The target is an ArsR/SmtB family transcription factor from Granulicatella.

Target sequence: MNQKQSQNDQMQKETIFQESELWLQMSQLFKVFGDVTRLKIIALLYEKQEMTVEEIVSFMEMEQSAISHQLRKLKSNRIVKSRKVGKYVWYSLDDSHVLSLYRMALEHSKENFKK

Starting nanobody, numbered sequentially along the chain: EVQLQASGGGLVQAGGSLRLSCAASRSISSISRVGWYRQAPGKQRELVASIFNDDHKFYPDSVKGRFAISRDNAENTVYLQMNSLKPEDTAVYYCNTVQGFGNDFWGQGTQVTVSS

Predicted structure:
Amino acid sequence: MNQKQSQNDQMQKETIFQESELWLQMSQLFKVFGDVTRLKIIALLYEKQEMTVEEIVSFMEMEQSAISHQLRKLKSNRIVKSRKVGKYVWYSLDDSHVLSLYRMALEHSKENFKK
Amino acid sequence: EVQLQASGGGLVQAGGSLRLSCAASRSISSISRVGWYRQAPGKQRELVASIFNDDHKFYPDSVKGRFAISRDNAENTVYLQMNSLKPEDTAVYYCNTVQGFGNDFWGQGTQVTVSS
């Protein structure tokens, strides 16, 4: 009994239950991803690469204040990044991990609708 | 990367029209977005039109209804048709593919001067 528990304790430092803050961060990432409006914004930036806030508003056909709110939430969770150039704020997906996460979720979801 | 060259500027009277051309060094069908920008003396560069690879177009209110952006994939060229020109449209006009993240290739612009 103690041998198995000692080996499992050693393995758990390198397995699923690493750092408690990592789990909280990952949970928050998925919660922010799991919104239809935010997914549409992510899809748009996936396809178009980078856009100004006004361009995103044009595509989404929503109020600018609502889009700005969603973009701030995405940015604070490192799903998108922004840069101000002159009077414009530009957005893009934050890194390649976000691109991959979106792509895999899309591909998985499409399989559910093939029938 | 792709190089973009703006041309077609000139002197025109108020109320007149002018068409600008943005020629690409390679296929524009692989470019997700092309934007037209302008910069008047003492002012910040501003976006006046953009066109995406799915032909969606964006115009700020200052030019909406007067400017039209279009693309010709066979000629690797994006056009900006400017109608009902005003003296306030006087600026150097540029085209570019990427504006926010790490792209500073503005190239030579083309001067548009609208006389009253």
């Amino acid at each position: 009994m103690n041998q198995k528990q000692s080996q499992n304790d050693q393995m758990q430092k390198e397995t699923i239950f690493q750092e408690s803050e990592l789990w909280l961060q990952m949970s928050q990432l998925f919660k922010v991803f799991g919104d239809v409006t935010r997914l549409k914004i992510i899809a748009l930036l996936y396809e178009k690469q980078e856009m100004t806030v006004e361009e995103i508003v044009s595509f989404m056909e929503m109020e600018q204040s609502a889009i700005s709110h969603q973009l701030r939430k995405l940015k604070s969770n490192r799903i998108v990044k922004s840069r101000k150039v002159g009077k414009y704020v530009w957005y893009s997906l934050d890194d390649s991990h976000v691109l991959s996460l979106y792509r895999m979720a899309l591909e998985h979801s499409k399989e559910n609708f093939k029938k | 990367e792709v190089q973009l060259q703006a041309s077609g500027g000139g002197l025109v009277q108020a109320g007149g029209s002018l068409r600008l051309s943005c020629a690409a060094s390679r296929s524009i069908s692989s470019i997700s977005r092309v934007g037209w920008y302008r910069q008047a003396p003492g002012k910040q560069r501003e976006l006046v039109a953009s066109i995406f690879n799915d032909d969606h177009k964006f115009y700020p209110d200052s030019v909406k209804g007067r400017f039209a952006i279009s693309r010709d994939n066979a000629e690797n060229t994006v056009y900006l048709q400017m109608n009902s020109l005003k003296p306030e449209d006087t600026a150097v006009y540029y085209c570019n593919t990427v504006q926010g993240f790490g792209n500073d290739f503005w190239g030579q612009g083309t001067q548009v001067t609208v006389s009253s």

All structures and outcomes described here are computed, and none has been measured in an experiment.

## Mutant 1: R33K

Arg33, in the binder's CDR1, forms a salt bridge with target Glu55 and lies against target Trp90. With R33K, predicted binding is far weaker than for the starting design, which remains the running best. The mutant cannot be placed reliably on the target. Lysine keeps the charge, so the site probably also needs the reach or flat shape of arginine's guanidinium group.

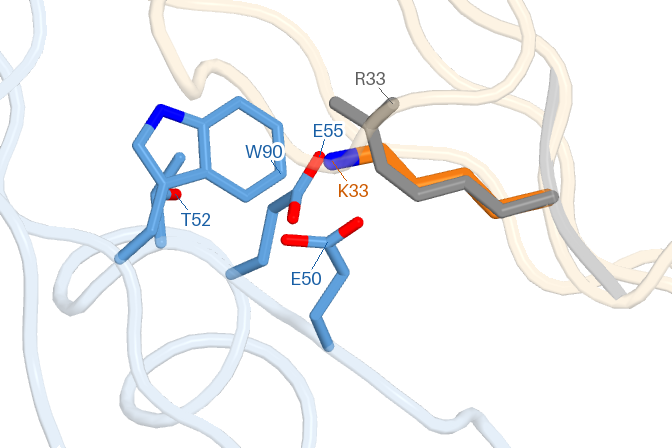
R33K laid onto the earlier pose near target Glu55 and Trp90, with the old side chain gray, the new one orange and target residues blue. Each close-up shows one of several predicted models, with close polar atoms joined by dashes; some don't hold up in repeat predictions, and the text doesn't count them.

## Mutant 2: F52W, H56R, F101T

In CDR2, Phe52 rests against target Lys48, Met51, Glu55 and Phe59, while His56 hydrogen-bonds to target Ser58 and touches Phe59. In CDR3, Phe101 covers target Glu50, Lys81, Ser82, Arg83 and Ser92. Together, F52W, H56R and F101T give higher predicted affinity, and this becomes the running best.

Trp52 keeps the same neighbours, and its larger ring may cover them better. Arg56 touches target Phe59 and Lys48, despite the latter's like charge, and Thr101 only grazes target Arg83. Elsewhere, binder Phe58 gains contact with target Ser58, while binder Glu46 loses contact with target Tyr88 and binder Asn53 loses its hydrogen bond to target Lys48. No single edit can be credited.

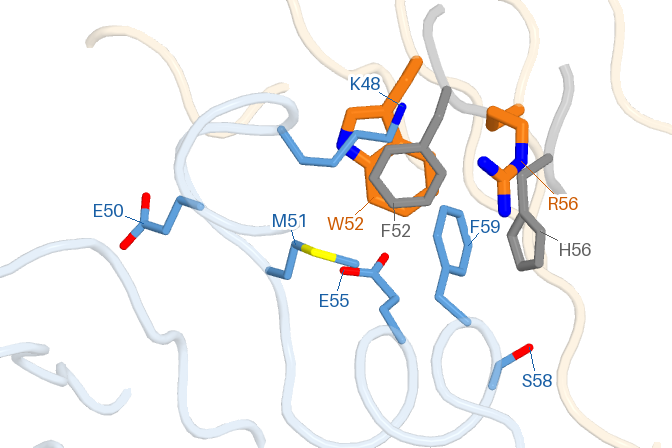
F52W and H56R beside target Lys48, Met51, Glu55, Ser58 and Phe59.

## Mutant 3: D54E, K57R, V98Y

Binder Asp54 forms a salt bridge with target Lys48, Lys57 brushes target Phe59, and Val98 sits against target Trp90. The combination of D54E, K57R and V98Y is far inferior to the running best by the score. No dependable complex emerges. Tyrosine could crowd the surface around Trp90, but the three effects cannot be separated here.

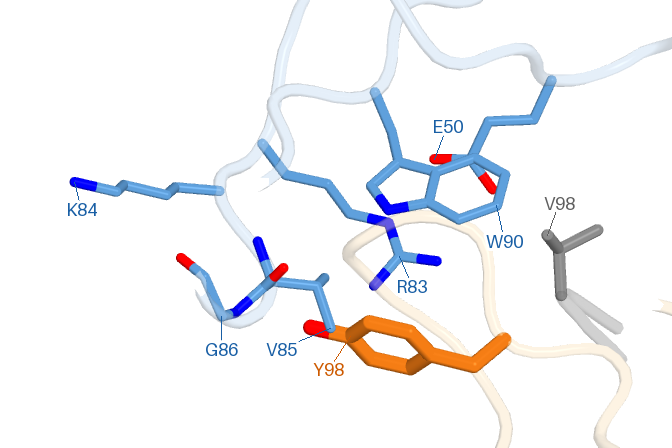
V98Y laid onto the earlier pose near target Glu50, Arg83 and Trp90.

## Mutant 4: D54E

D54E alone lengthens the binder's acidic partner for target Lys48 by one methylene. Predicted affinity is much lower, and the binding mode becomes uncertain. This edit would therefore suffice to explain the previous result. Since the charge is unchanged, the exact placement of the carboxylate seems to matter.

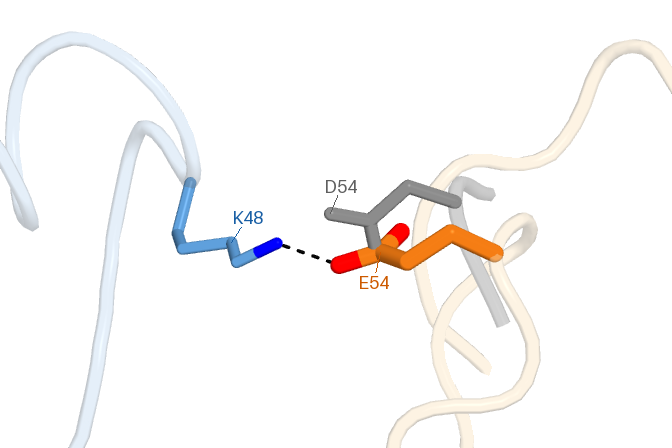
D54E beside target Lys48.

## Mutant 5: S50G

Ser50, in CDR2, hydrogen-bonds to target Glu55, the same residue that binder Arg33 engages. S50G makes predicted binding much weaker, with no well-defined complex. Glycine has no hydroxyl to offer the carboxylate, and it may also loosen the binder's backbone.

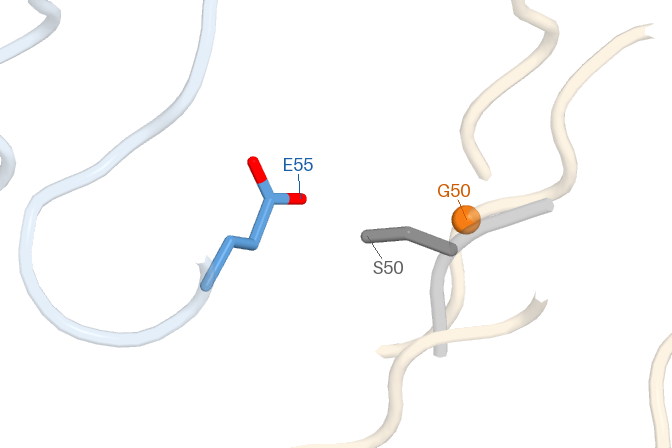
S50G beside target Glu55.

## Mutant 6: R33N, V98I, D104T

Binder Arg33 and Val98 both touch target Trp90, with Arg33 also pairing with target Glu55, whereas Asp104 in CDR3 has no consistent partner. With R33N, V98I and D104T, the design is far inferior by the score. Its position on the target is unresolved. The short, neutral Asn33 is the likeliest cause, given that even lysine is a poor substitute.

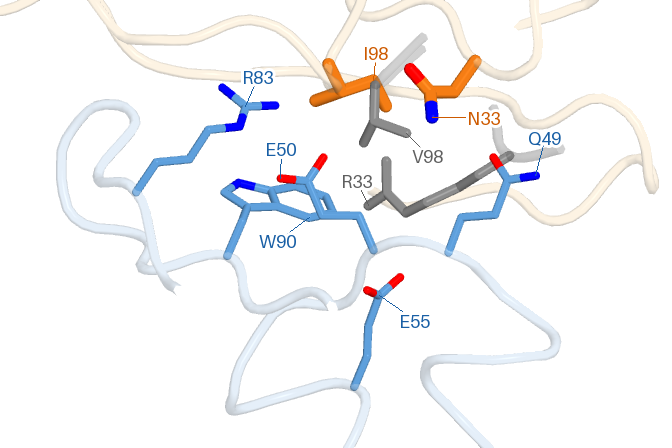
V98I and R33N near target Glu50, Glu55 and Trp90.

## Mutant 7: R56A, T101S, D104E

Binder Arg56 lies against target Lys48 and Phe59, Thr101 skims target Arg83, and Asp104 makes no lasting contact. Predicted affinity is far lower after R56A, T101S and D104E. The binder shifts, leaving Ala56 just within reach of target Leu24, and neither Ser101 nor Glu104 has a regular partner. Losing the long side chain over Phe59 may release CDR2, though that edit is not isolated.

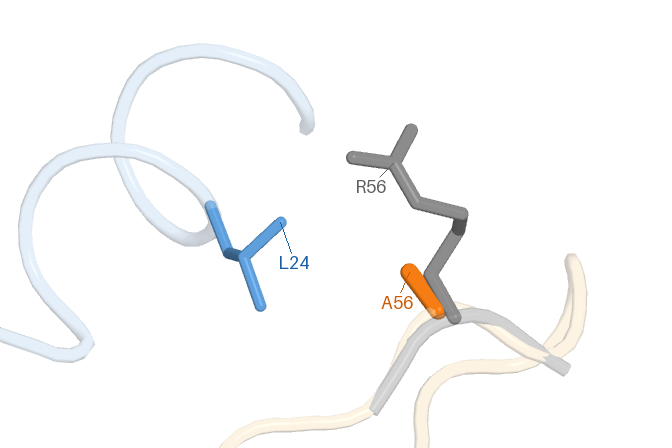
R56A near target Leu24, with the old binder laid onto the new pose.

## Mutant 8: T101F

T101F restores the original phenylalanine where threonine makes only glancing contact with target Arg83. Predicted binding is stronger, and the new running best differs from the start only by F52W and H56R. Phe101 now rests on target Arg83 and Val85, and binder Val98 gains contact with target Glu50. The ring plausibly covers surface that threonine cannot reach. This also suggests that the gain in mutant 2 comes from one or both CDR2 edits.

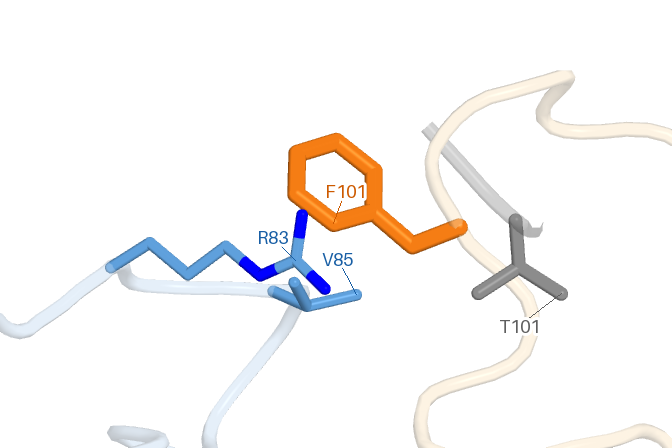
T101F beside target Arg83 and Val85.

## Mutant 9: F58I

Binder Phe58 lies along a target helix, over Glu54, Glu55 and Ser58. F58I leaves predicted affinity much lower, and no reliable arrangement of the two chains is found. Isoleucine is also hydrophobic, so the helix surface probably suits a broad, flat ring better than a branched side chain.

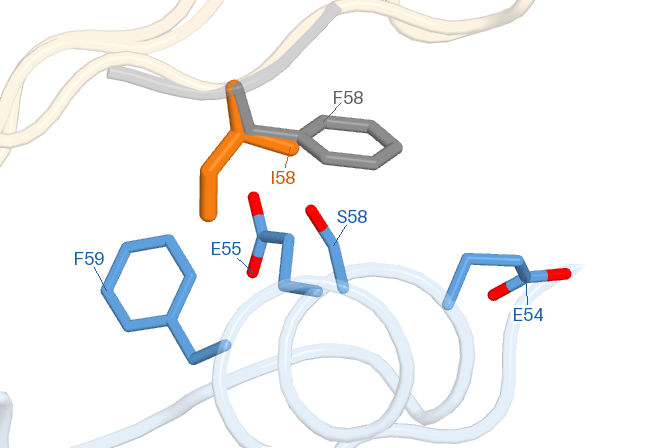
F58I laid onto the earlier pose near target Glu54, Glu55 and Ser58.

## Mutant 10: R33H, K57W, Q99D

R33H replaces the binder's partner for target Glu55 and Trp90, K57W alters a marginal contact with target Phe59, and Q99D changes a CDR3 residue with no stable contact. By the score, the mutant is far inferior. Its placement is too uncertain to read contacts from, but loss of the Arg33 salt bridge is a reasonable suspect.

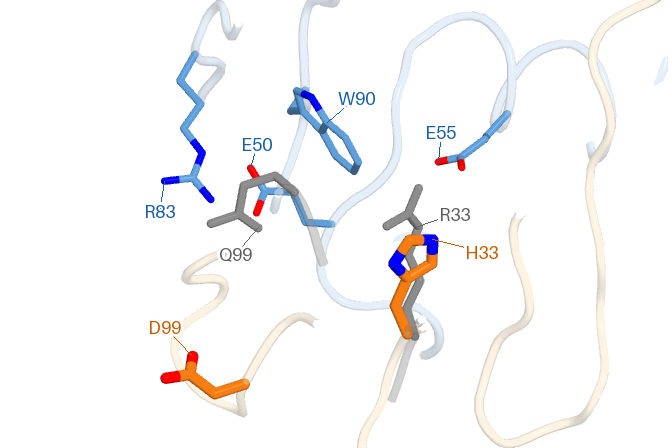
R33H and Q99D laid onto the earlier pose near target Glu55, Arg83 and Trp90.

## Mutant 11: S32Q, W52F, D54L

In the running best, Ser32 hydrogen-bonds to target Gln49, Trp52 covers the patch around target Met51 and Phe59, and Asp54 pairs with target Lys48. S32Q, W52F and D54L give far weaker predicted binding and no convincing complex. The starting design accommodates Phe52, so suspicion falls more on Leu54, which cannot form a salt bridge, although the other edits may contribute.

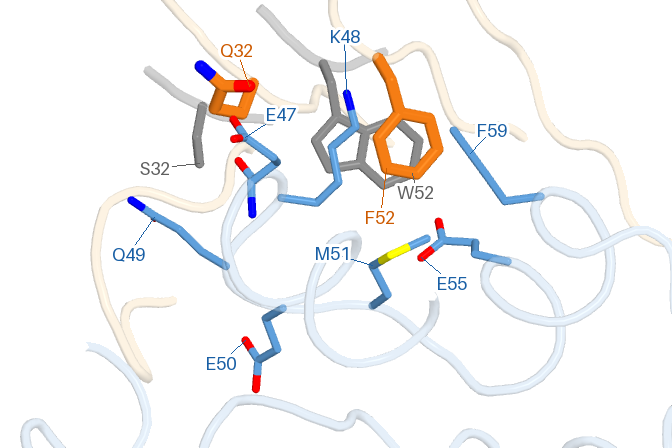
W52F and S32Q near target Lys48, Gln49, Met51 and Phe59.

## Mutant 12: S50R

S50R puts a long, positive side chain in place of the serine that hydrogen-bonds to target Glu55. Predicted affinity is far lower, and the binder has no settled position. Although its charge complements Glu55, a second arginine probably does not fit beside binder Arg33. Taken with S50G, this points to a need for a small hydrogen-bond donor.

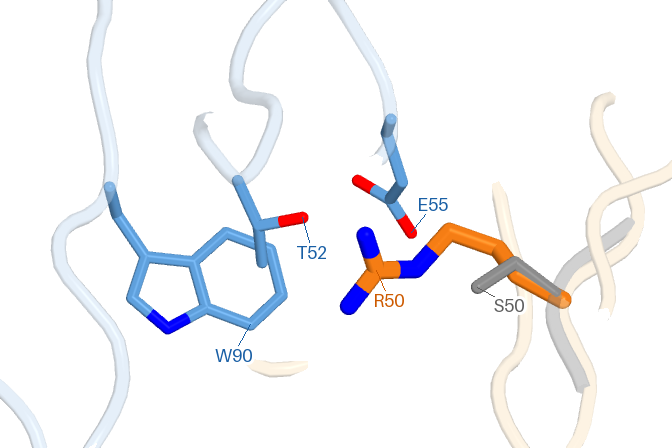
S50R laid onto the earlier pose near target Thr52, Glu55 and Trp90.

## Mutant 13: D54W, R56F, F58H

D54W, R56F and F58H change the CDR2 residues that meet, respectively, target Lys48, Phe59 and the helix face around Glu55. Binding is predicted to be much weaker, with no trustworthy geometry. Removing a salt bridge and putting a smaller, more polar ring on the helix could both be costly.

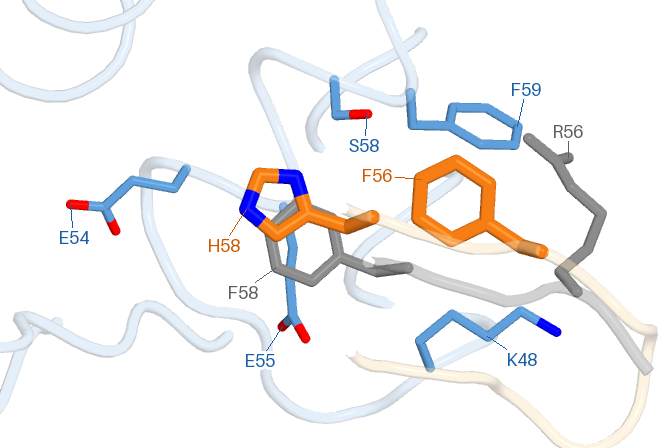
F58H and R56F near target Glu54, Glu55, Ser58 and Phe59.

## Mutant 14: R33H

R33H is now the only edit, at the arginine that spans target Glu55 and Trp90. It is far inferior by the score and yields no clear binding mode, so it could account for mutant 10 unaided. Histidine is shorter and mostly neutral, and presumably cannot maintain the salt bridge.

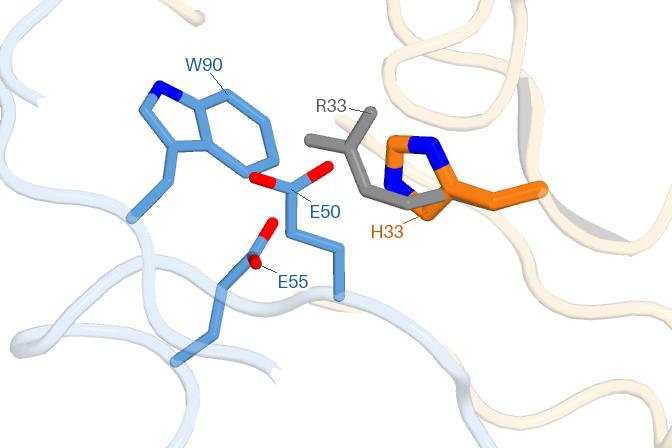
R33H laid onto the earlier pose near target Glu50, Glu55 and Trp90.

## Mutant 15: F101W

F101W enlarges the CDR3 ring that sits on target Arg83 and Val85. Predicted affinity is essentially unchanged, and the running best keeps Phe101. Trp101 still meets target Arg83 but touches Ser82 instead of Val85, apparently an even trade.

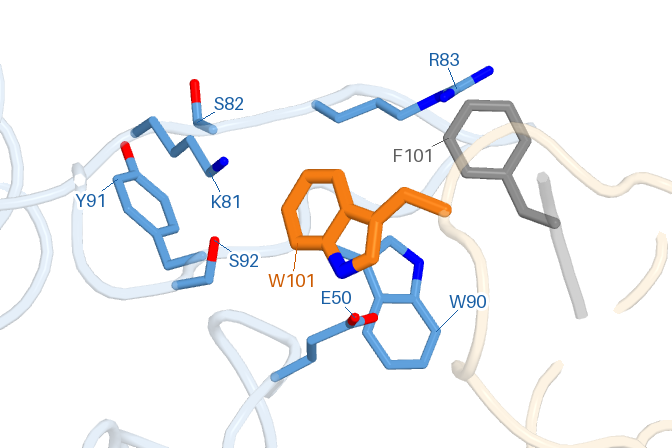
F101W near target Ser82 and Arg83, with the old binder laid onto the new pose.

## Mutant 16: R33E, W52Q, D54I

Binder Arg33 and Asp54 form salt bridges with target Glu55 and Lys48, and Trp52 touches both of those along with target Met51 and Phe59. With R33E, W52Q and D54I, predicted binding is far weaker. The complex is poorly defined, probably because both bridges and an aromatic contact go at once, while Glu33 would face a like charge.

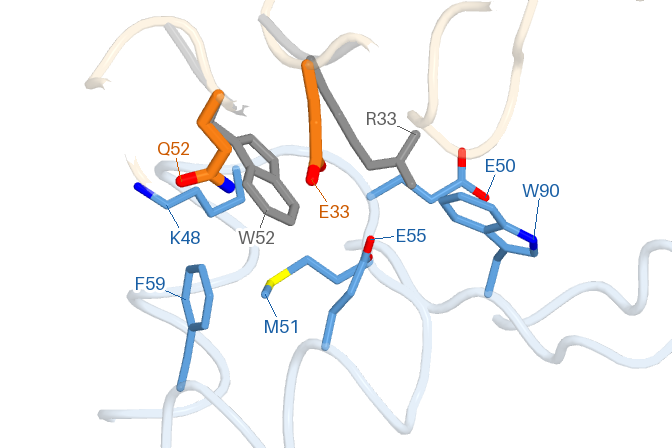
W52Q and R33E laid onto the earlier pose near target Met51, Glu55, Phe59 and Trp90.

## Mutant 17: S32N, V98N, F101L

Binder Ser32 hydrogen-bonds to target Gln49, Val98 contacts target Glu50 and Trp90, and Phe101 lies on target Arg83 and Val85. The mutant carrying S32N, V98N and F101L is superior by the score and becomes the running best.

Asn32 hydrogen-bonds to the backbone of target Lys48. Asn98 only brushes target Trp90, and Leu101 sits lightly by target Glu50 and Arg83. The backbone bond may help, but CDR3 makes less contact than before, so the contacts do not fully explain the gain or assign it to one edit.

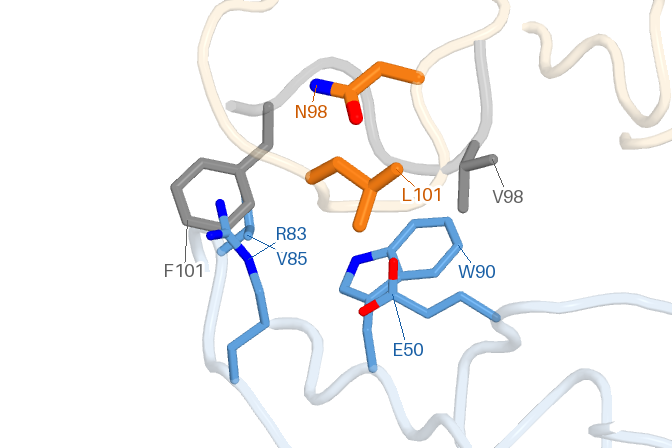
F101L and V98N near target Glu50, Arg83, Val85 and Trp90.

## Mutant 18: N103R

Asn103, in CDR3, has no persistent contact with the target. After N103R, predicted affinity is much lower and the binder cannot be positioned with any certainty. The contacts offer no explanation, although an effect on the loop's conformation is possible.

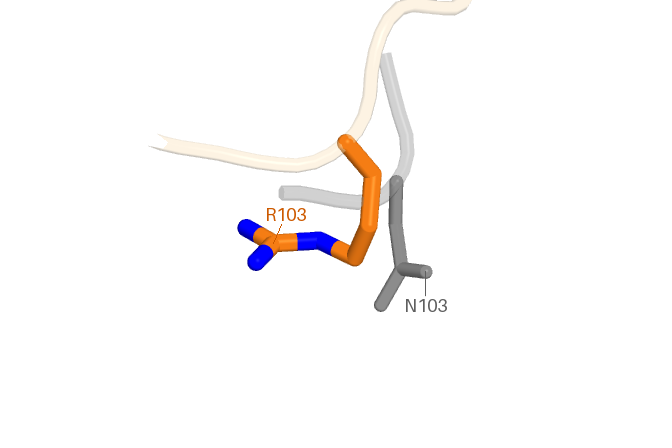
N103R laid onto the earlier pose, with no target residue close enough to be drawn.

## Mutant 19: D54E, Q99I, L101I

Binder Asp54 pairs with target Lys48, Gln99 has no regular partner, and Leu101 grazes target Glu50 and Arg83. D54E, Q99I and L101I make predicted binding far weaker, and no reliable complex results. D54E alone has this effect in mutant 4, so little can be inferred about the two isoleucines.

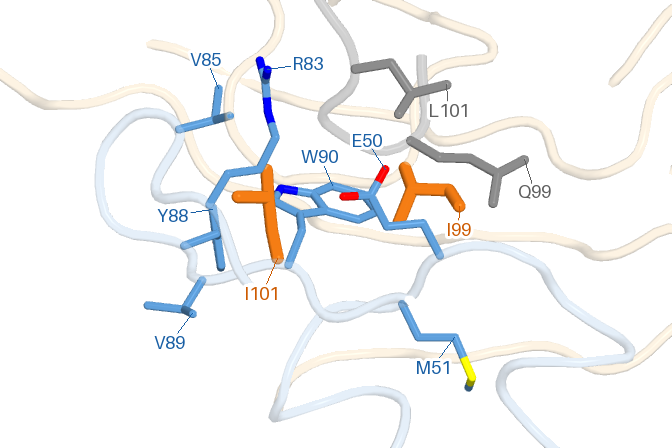
L101I and Q99I laid onto the earlier pose near target Glu50, Arg83 and Trp90.

## The overall best design

Mutant 17 is the overall best, with far higher predicted affinity than the start and a confidently modelled interface. It carries S32N, F52W, H56R, V98N and F101L.

Final sequence: EVQLQASGGGLVQAGGSLRLSCAASRSISSINRVGWYRQAPGKQRELVASIWNDDRKFYPDSVKGRFAISRDNAENTVYLQMNSLKPEDTAVYYCNTNQGLGNDFWGQGTQVTVSS

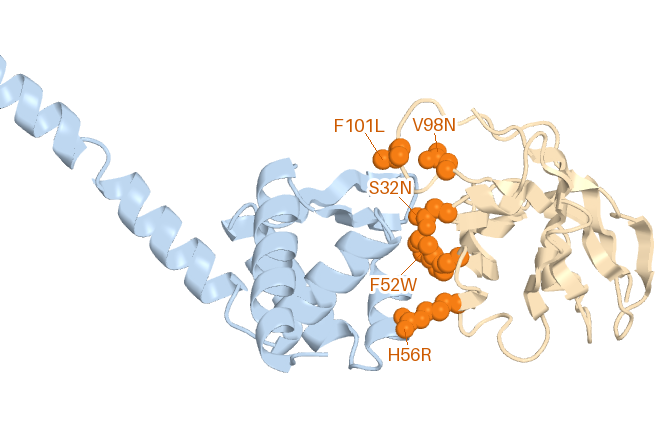
The final complex, with the target pale blue, the binder pale orange and side chains that differ from the start as orange spheres.

## What this target wants from a binder

The predictions favor a binder organised around target Glu55 and Lys48. Single edits give the clearest evidence at four binder positions: arginine at 33 to pair with Glu55 and lie on target Trp90, a small serine at 50 to hydrogen-bond to Glu55, aspartate at 54 to pair with Lys48, and a flat phenylalanine at 58 against the target helix.

Binder Trp52 and Arg56 are favored as a pair, covering the patch around target Phe59. Asn32, which reaches the backbone of Lys48, is supported only together with Asn98 and Leu101. In the framework, Glu46 pairs with target Lys87 and Leu47 contacts target Tyr88, though neither is tested by an edit. Binder position 101 is comparatively permissive, accepting phenylalanine, tryptophan or, in combination, leucine.

The predictions disfavor even conservative changes at the core, such as R33K and D54E, along with removing the side chain at 50 or making it bulky. They also disfavor arginine at 103, a reminder that a position without target contacts is not necessarily free to change.